User: How does this starting nanobody sit on TtuC, an acyl carrier protein from Teredinibacter turnerae?

Target: MTTVETLEPTITAEDVQQWLAEYIADVLEISESAIDFDTPFHQFGLDSSAVVGLVADLSEWSGVAIGIKSIRKNNSIHALSQFIAAK

Starting nanobody: QVQLVESGGGSVQAGGSLRLSCVASGDTDSINTVGWFRQAPGKEREGVAALNRARDKTYYADSVKGRFTVSLDNAKNTVYLQMNSLKPEDTALYYCAAKVLIVDSGGEVTFENYWGQGTQVTVSA

Predicted structure:
Amino acid sequence: MTTVETLEPTITAEDVQQWLAEYIADVLEISESAIDFDTPFHQFGLDSSAVVGLVADLSEWSGVAIGIKSIRKNNSIHALSQFIAAK
Amino acid sequence: QVQLVESGGGSVQAGGSLRLSCVASGDTDSINTVGWFRQAPGKEREGVAALNRARDKTYYADSVKGRFTVSLDNAKNTVYLQMNSLKPEDTALYYCAAKVLIVDSGGEVTFENYWGQGTQVTVSA
């Protein structure tokens, strides 16, 4: 592997879950404790525009390329965090 | 869309210091991670140091920890590698590299890697 990211540690599902909970709670202006990890993203009240912002910010932070199709397939914090950690 | 130009290489005796510079131009705001790689003759290219801008964290190969420091000057779009306590085994062609985030209009995401042409560092016993 000769990419710039070879020195970076692998992120865990727990890291991703925490990031997503903080992000969504901030966007919705609610407590992190109100974030259910199994609720589909669209049922939180995140519209398509917000989800585009989420995938860009998550990809930037995680270093894993996560697009709209990945969010649709892995449509909850739990599912998406497992998907990212397996990368 | 990103160009990287290294400078600062040269010859030094063991125990010496050098500072490498990498000037980035083009779409520099899209750079996610930037760092330094090196390749010695007959060896595979290896990562030396990296700076992740999104996490605001630096990472180092075990062989250089405590001796090398990577840093970024955002105003100059310049990445530095300060190399202290140099050893003959540090002799290599040093490359600056950047990982750039690309988001298309459909919300699909990719990362692209950009490389400089390298600057030679030679450490004599």

Expert: The binder's CDR3 lies along target residues S59 to K69, with V109 and F111 packing around target A65. CDR2 meets the target's L7 to I11 loop and the helix end at E60 to S62, while CDR1 touches target E60 and V4. Numbering is sequential along each chain, without an antibody scheme. Every structure and binding verdict here comes from computation, not experiment.

User: What does L101Y do?

Expert: Binder L101 rests against target E60. With tyrosine, predicted affinity decreases. The ring still meets E60, but the backbone hydrogen bond between binder G107 and target I68 disappears, along with some packing elsewhere. A bulky, rigid ring may displace CDR3.

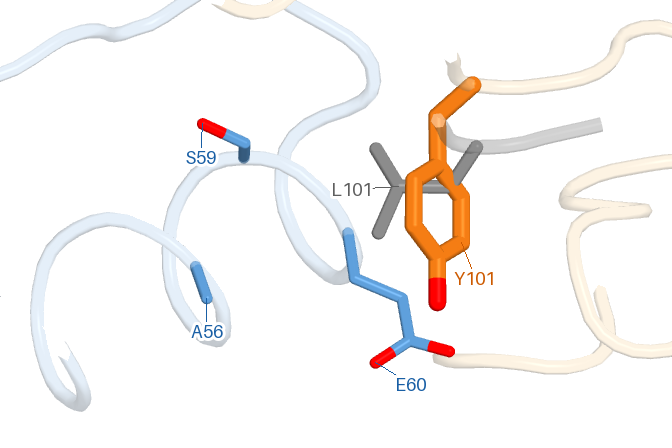
L101Y beside target A56, S59 and E60, with the old side chain gray, the new one orange and target residues blue. Here and below, any dashes link polar atoms that lie close in one sampled model; the text counts only contacts that most of the models share.

User: What about F111W?

Expert: Binder F111 covers target S59, G63, V64 and A65. This candidate ranks worse than the start. Tryptophan adds contact with target E60 and a hydrogen bond to the G63 backbone but leaves V64, so the larger ring perhaps fits less well despite its new contacts.

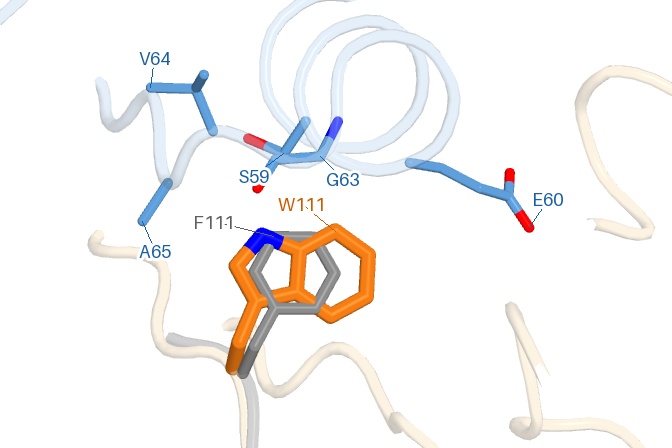
F111W with target S59, E60 and G63 to A65.

User: How does V109Q fare?

Expert: Binder V109 nestles against target S59, A65 and I66. The change is predicted to diminish binding. Glutamine trades that packing for hydrogen bonds to S59 and the I66 backbone, while binder G107 and E108 lose bonds to target I68 and K69, respectively. A compact nonpolar group seems to suit this spot.

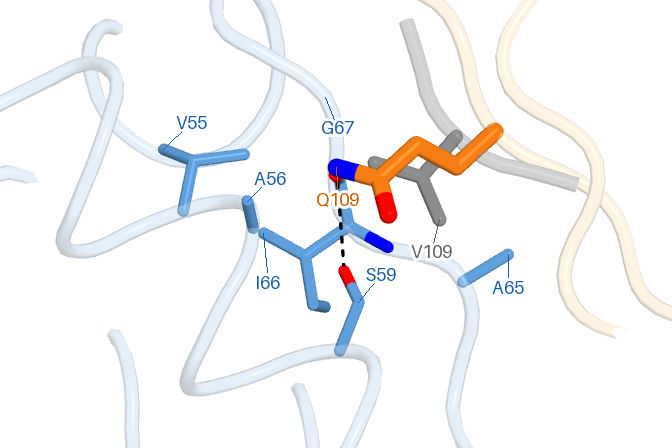
V109Q among target S59, A65 and I66.

User: And R55K+Y59F+F111W?

Expert: Binder R55 forms a salt bridge with target E8, touches I11 and hydrogen-bonds to the W61 and S62 backbones. Binder Y59 lies on target L7 to P9, and F111 on target S59 and G63 to A65. The combination is inferior to the start by the score. Phenylalanine preserves the tyrosine's packing, but lysine loses I11 and S62. That loss may contribute, as may F111W, already unfavorable alone.

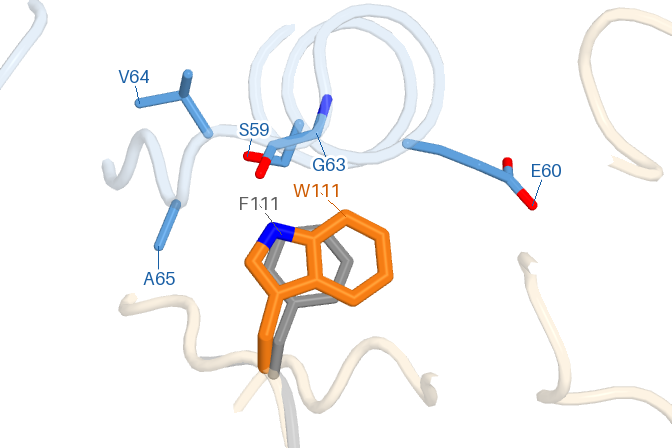
F111W against target S59, E60 and G63 to A65.

User: What happens with G35Q+R55K+F111Y?

Expert: Binder G35 only grazes target V4, while R55 and F111 sit as just described. Predicted affinity decreases sharply. Glutamine bonds to the target's L7 backbone and tyrosine to its S59 backbone, but lysine again loses I11 and S62. Binder T33 and F37 also shed contacts with the target's N-terminus. Crowding by glutamine is plausible, though no change is isolated.

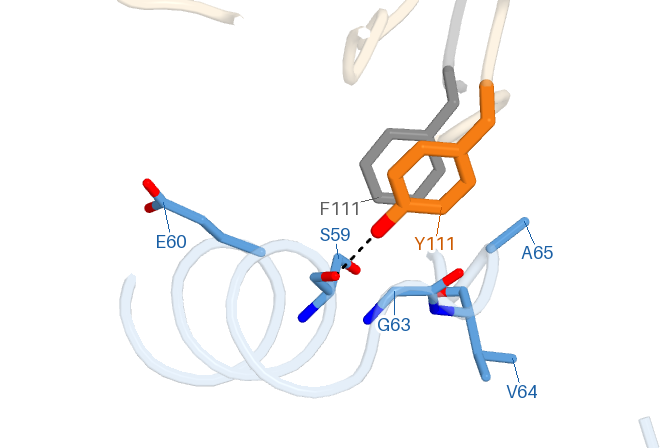
F111Y near target S59 and G63 to A65.

User: What of K99R+V103P+N113G?

Expert: Binder K99 touches target V4, pairs with E5 and bonds to the G63 backbone. Binder V103 brushes target A56, and N113 meets target T3. The candidate ranks worse than the start. Arginine retains only the G63 bond, proline makes no lasting contact, and glycine merely skims V4. Proline and glycine together may alter the shape of CDR3.

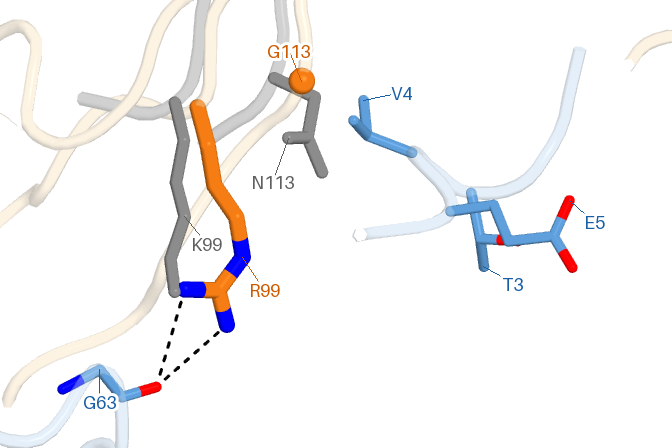
K99R and N113G with target T3, V4, E5 and G63.

User: How does L101M compare?

Expert: The binder's leucine touches target E60. Methionine is predicted to boost binding, making this the best design so far. It reaches target S59 as well as E60, although binder G107 loses its bond to target I68. Tyrosine loses that bond too, so the difference probably lies in how flexible methionine fits against the helix.

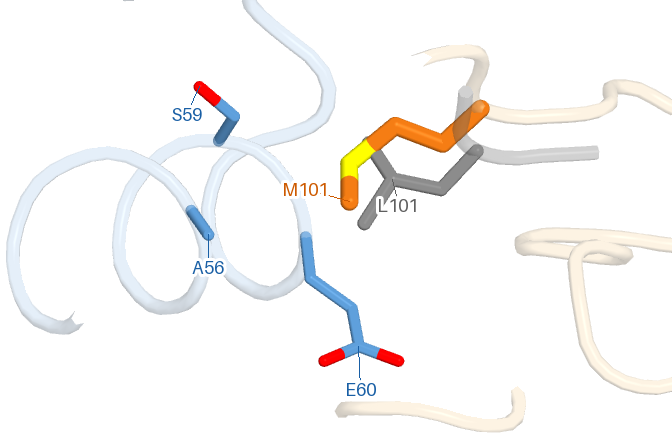
L101M beside target A56, S59 and E60.

User: With M101 carried forward, what does A54I+E108I+F111S do?

Expert: Binder A54 touches target E60, E108 contacts target K69 and bonds to its backbone, and F111 covers target G63 to A65. This candidate ranks far worse than the best design so far. No reliable binding arrangement emerges, so contacts cannot explain the result, though removing the aromatic ring is one suspect.

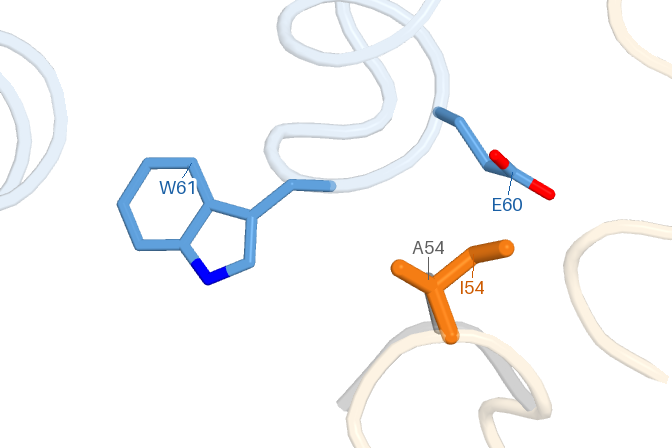
A54I near target E60 and W61, with the variant laid onto the earlier design's pose.

User: And N52H+K99R+V103I?

Expert: Binder N52 touches and hydrogen-bonds to target E8, K99 bonds to the target's G63 backbone, and V103 has no stable partner. Predicted affinity increases, and all three changes are kept. Histidine contacts target E8 and W61 and bonds to the E60 and W61 backbones. Arginine adds target V4 and a salt bridge with E5, isoleucine reaches target A56, and binder G107 regains its bond to target I68. Any of these may help, so the credit stays with the set.

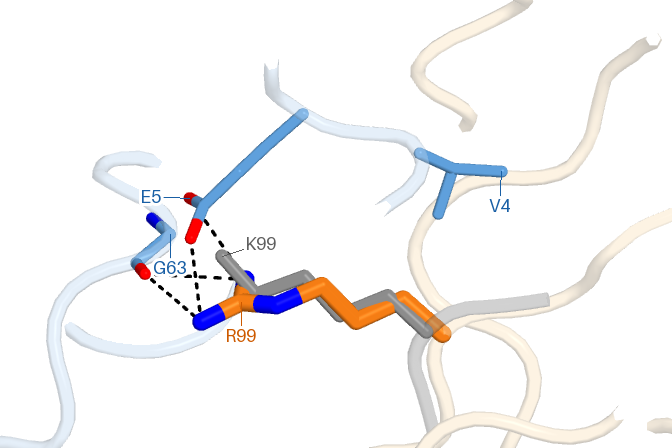
K99R with target V4, E5 and G63.

User: What does G107A do on that background?

Expert: Binder G107 pairs backbone to backbone with target I68. Alanine is superior by the score and joins the best design so far. The bond persists, and the new methyl group packs against I68. That small nonpolar contact, perhaps with a stiffer loop, seems to outweigh losses that include binder R99's salt bridge to target E5.

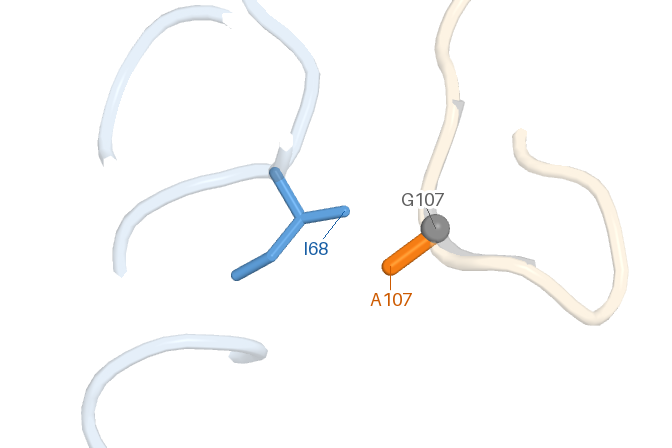
G107A beside target I68.

User: How about T33R+A107G+T110W?

Expert: Binder T33 and T110 lightly brush target E8 and A65, respectively, while A107 holds target I68. Together the changes are predicted to diminish binding greatly. Arginine contacts target V4 and E5 and forms a salt bridge with E8, which loses its bond to binder H52. Glycine gives up the I68 packing, and tryptophan gains nothing. Undoing the alanine likely costs something, and arginine may compete for E8.

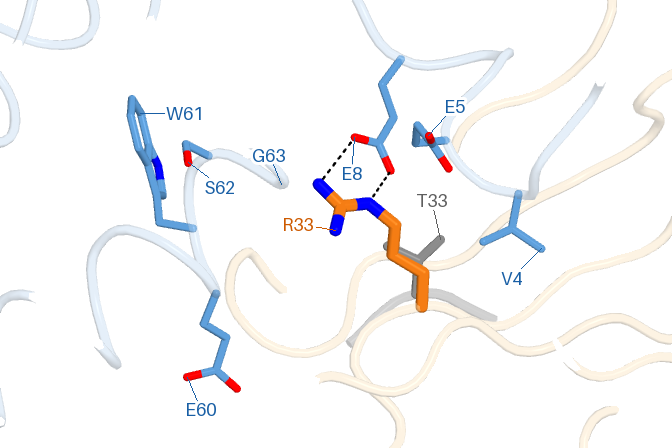
T33R among target V4, E5, E8 and E60 to G63.

User: What is the effect of N32W?

Expert: Binder N32 sits against target E60. With tryptophan, the candidate is far inferior by the score. The binder cannot be placed with confidence, so there are no new contacts to interpret. The site may simply lack room for so large a ring.

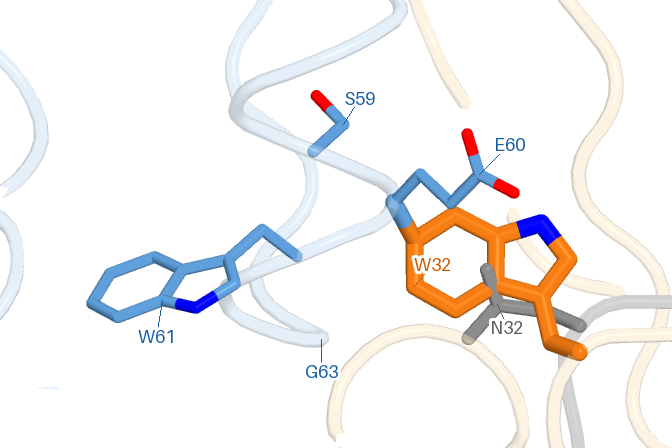
N32W near target S59, E60, W61 and G63.

User: And N32R+Y59W+E108S?

Expert: Binder N32 meets target E60, Y59 covers target L7 to P9, and E108 engages target G67 and K69. Predicted affinity decreases steeply, again without a dependable pose. Replacing N32 could be responsible, given the tryptophan result, but the three effects cannot be separated.

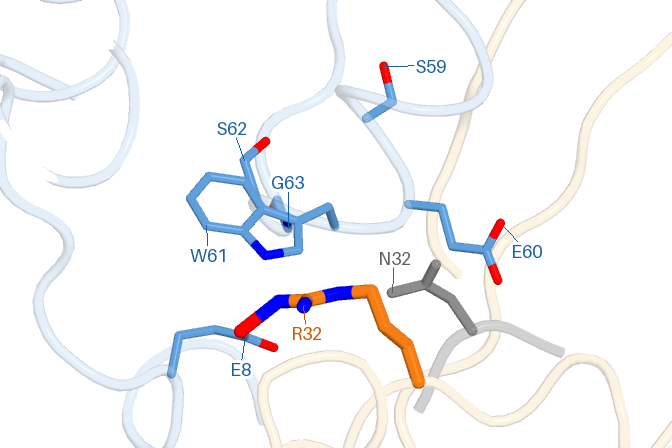
N32R with target E8 and S59 to G63.

User: How does F111L do?

Expert: The binder's phenylalanine spans target G63, V64 and A65. Leucine ranks worse. It reaches only A65, and binder R99 loses its bond to the target's G63 backbone, although some contacts form elsewhere. A flat ring probably covers this stretch better than a branched chain.

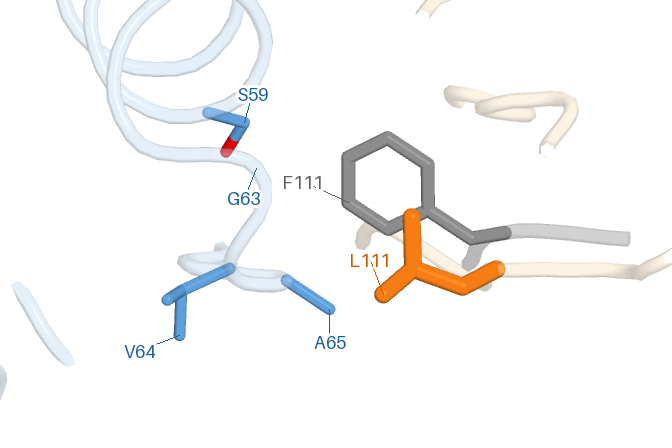
F111L against target S59 and G63 to A65.

User: What about N32H?

Expert: This replaces the binder asparagine lying against target E60. The change is predicted to diminish binding substantially. The nanobody adopts a different pose, with histidine touching and hydrogen-bonding to target D57. Even a modest ring may be hard to accommodate in the original arrangement.

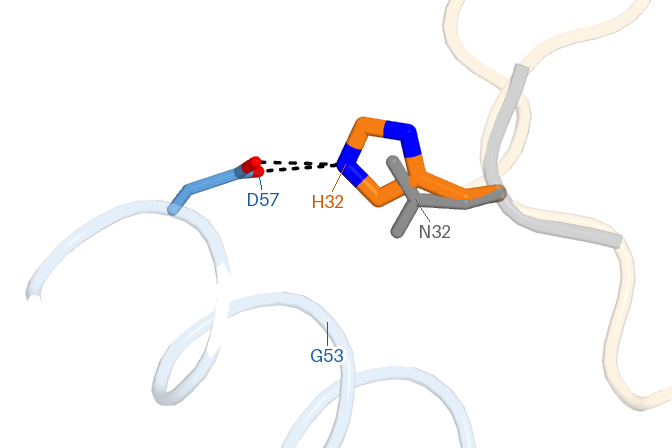
N32H near target G53 and D57, with the old binder laid onto the new pose.

User: What does H52T do?

Expert: Binder H52 hydrogen-bonds to target E8 and the backbones of E60 and W61. Threonine ranks far worse. Only the E8 bond survives, and binder N32 loses contact with E60. Threonine is probably too short to bridge the target's loop and helix.

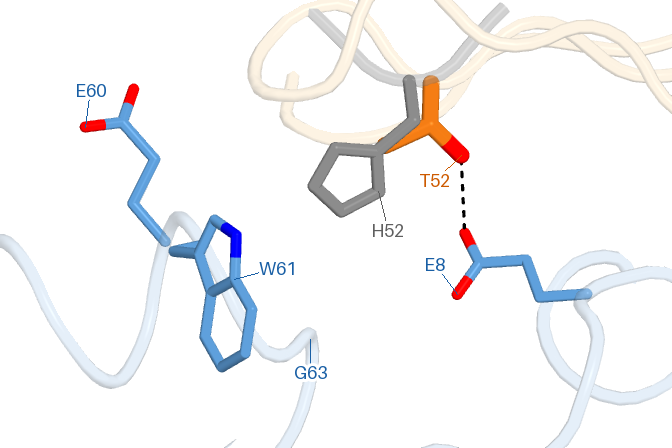
H52T among target E8, E60, W61 and G63.

User: And R55H+Y59D+E108G?

Expert: Binder R55 touches target I11 and bonds to the W61 and S62 backbones, Y59 lies along target L7 to P9, and E108 meets target G67 and K69. By the score, this candidate is far inferior. The pose shifts: histidine only rests on W61, aspartate moves to target M1 and V4, and glycine has no consistent contact. Several supports vanish together, and aspartate may also be repelled by target E8.

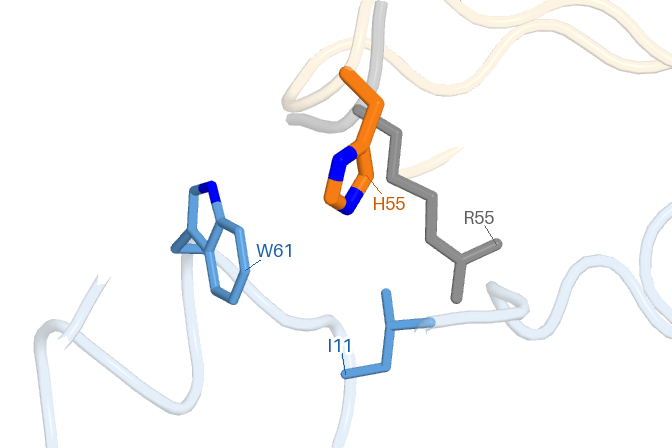
R55H beside target I11 and W61, with the old binder laid onto the new pose.

User: Which design comes out best overall?

Expert: It carries N52H+K99R+L101M+V103I+G107A: QVQLVESGGGSVQAGGSLRLSCVASGDTDSINTVGWFRQAPGKEREGVAALHRARDKTYYADSVKGRFTVSLDNAKNTVYLQMNSLKPEDTALYYCAARVMIIDSGAEVTFENYWGQGTQVTVSA

It ranks far better than the start, and its interface is predicted with confidence.

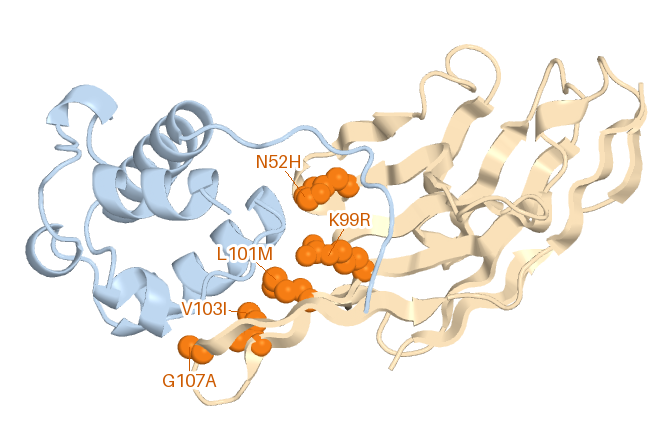
The whole final complex, with the target pale blue, the binder pale orange and side chains that differ from the start as orange spheres.

User: What does this target want from a binder?

Expert: The predictions favor closely fitted nonpolar side chains along CDR3. That means flexible M101 against target A56, S59 and E60, small A107 on target I68, compact V109 by target A65 and I66, and phenylalanine at 111 over target G63 to A65.

They also favor polar groups that reach the target's backbone: binder H52 to target E60 and W61, R55 to target W61 and S62, R99 to target G63, and E108 to target K69. Of these, only H52 is supported by a single change. The case for the others, and for binder I103 on target A56 and aromatic Y59 on target L7 to P9, rests on contacts and combined changes.

On the binder, the predictions argue against replacing N32 with a ring, shortening H52, putting tyrosine at 101 or glutamine at 109, and swapping F111 for tryptophan or leucine. An extra hydrogen bond or salt bridge is not enough to expect tighter binding, especially when it costs existing packing.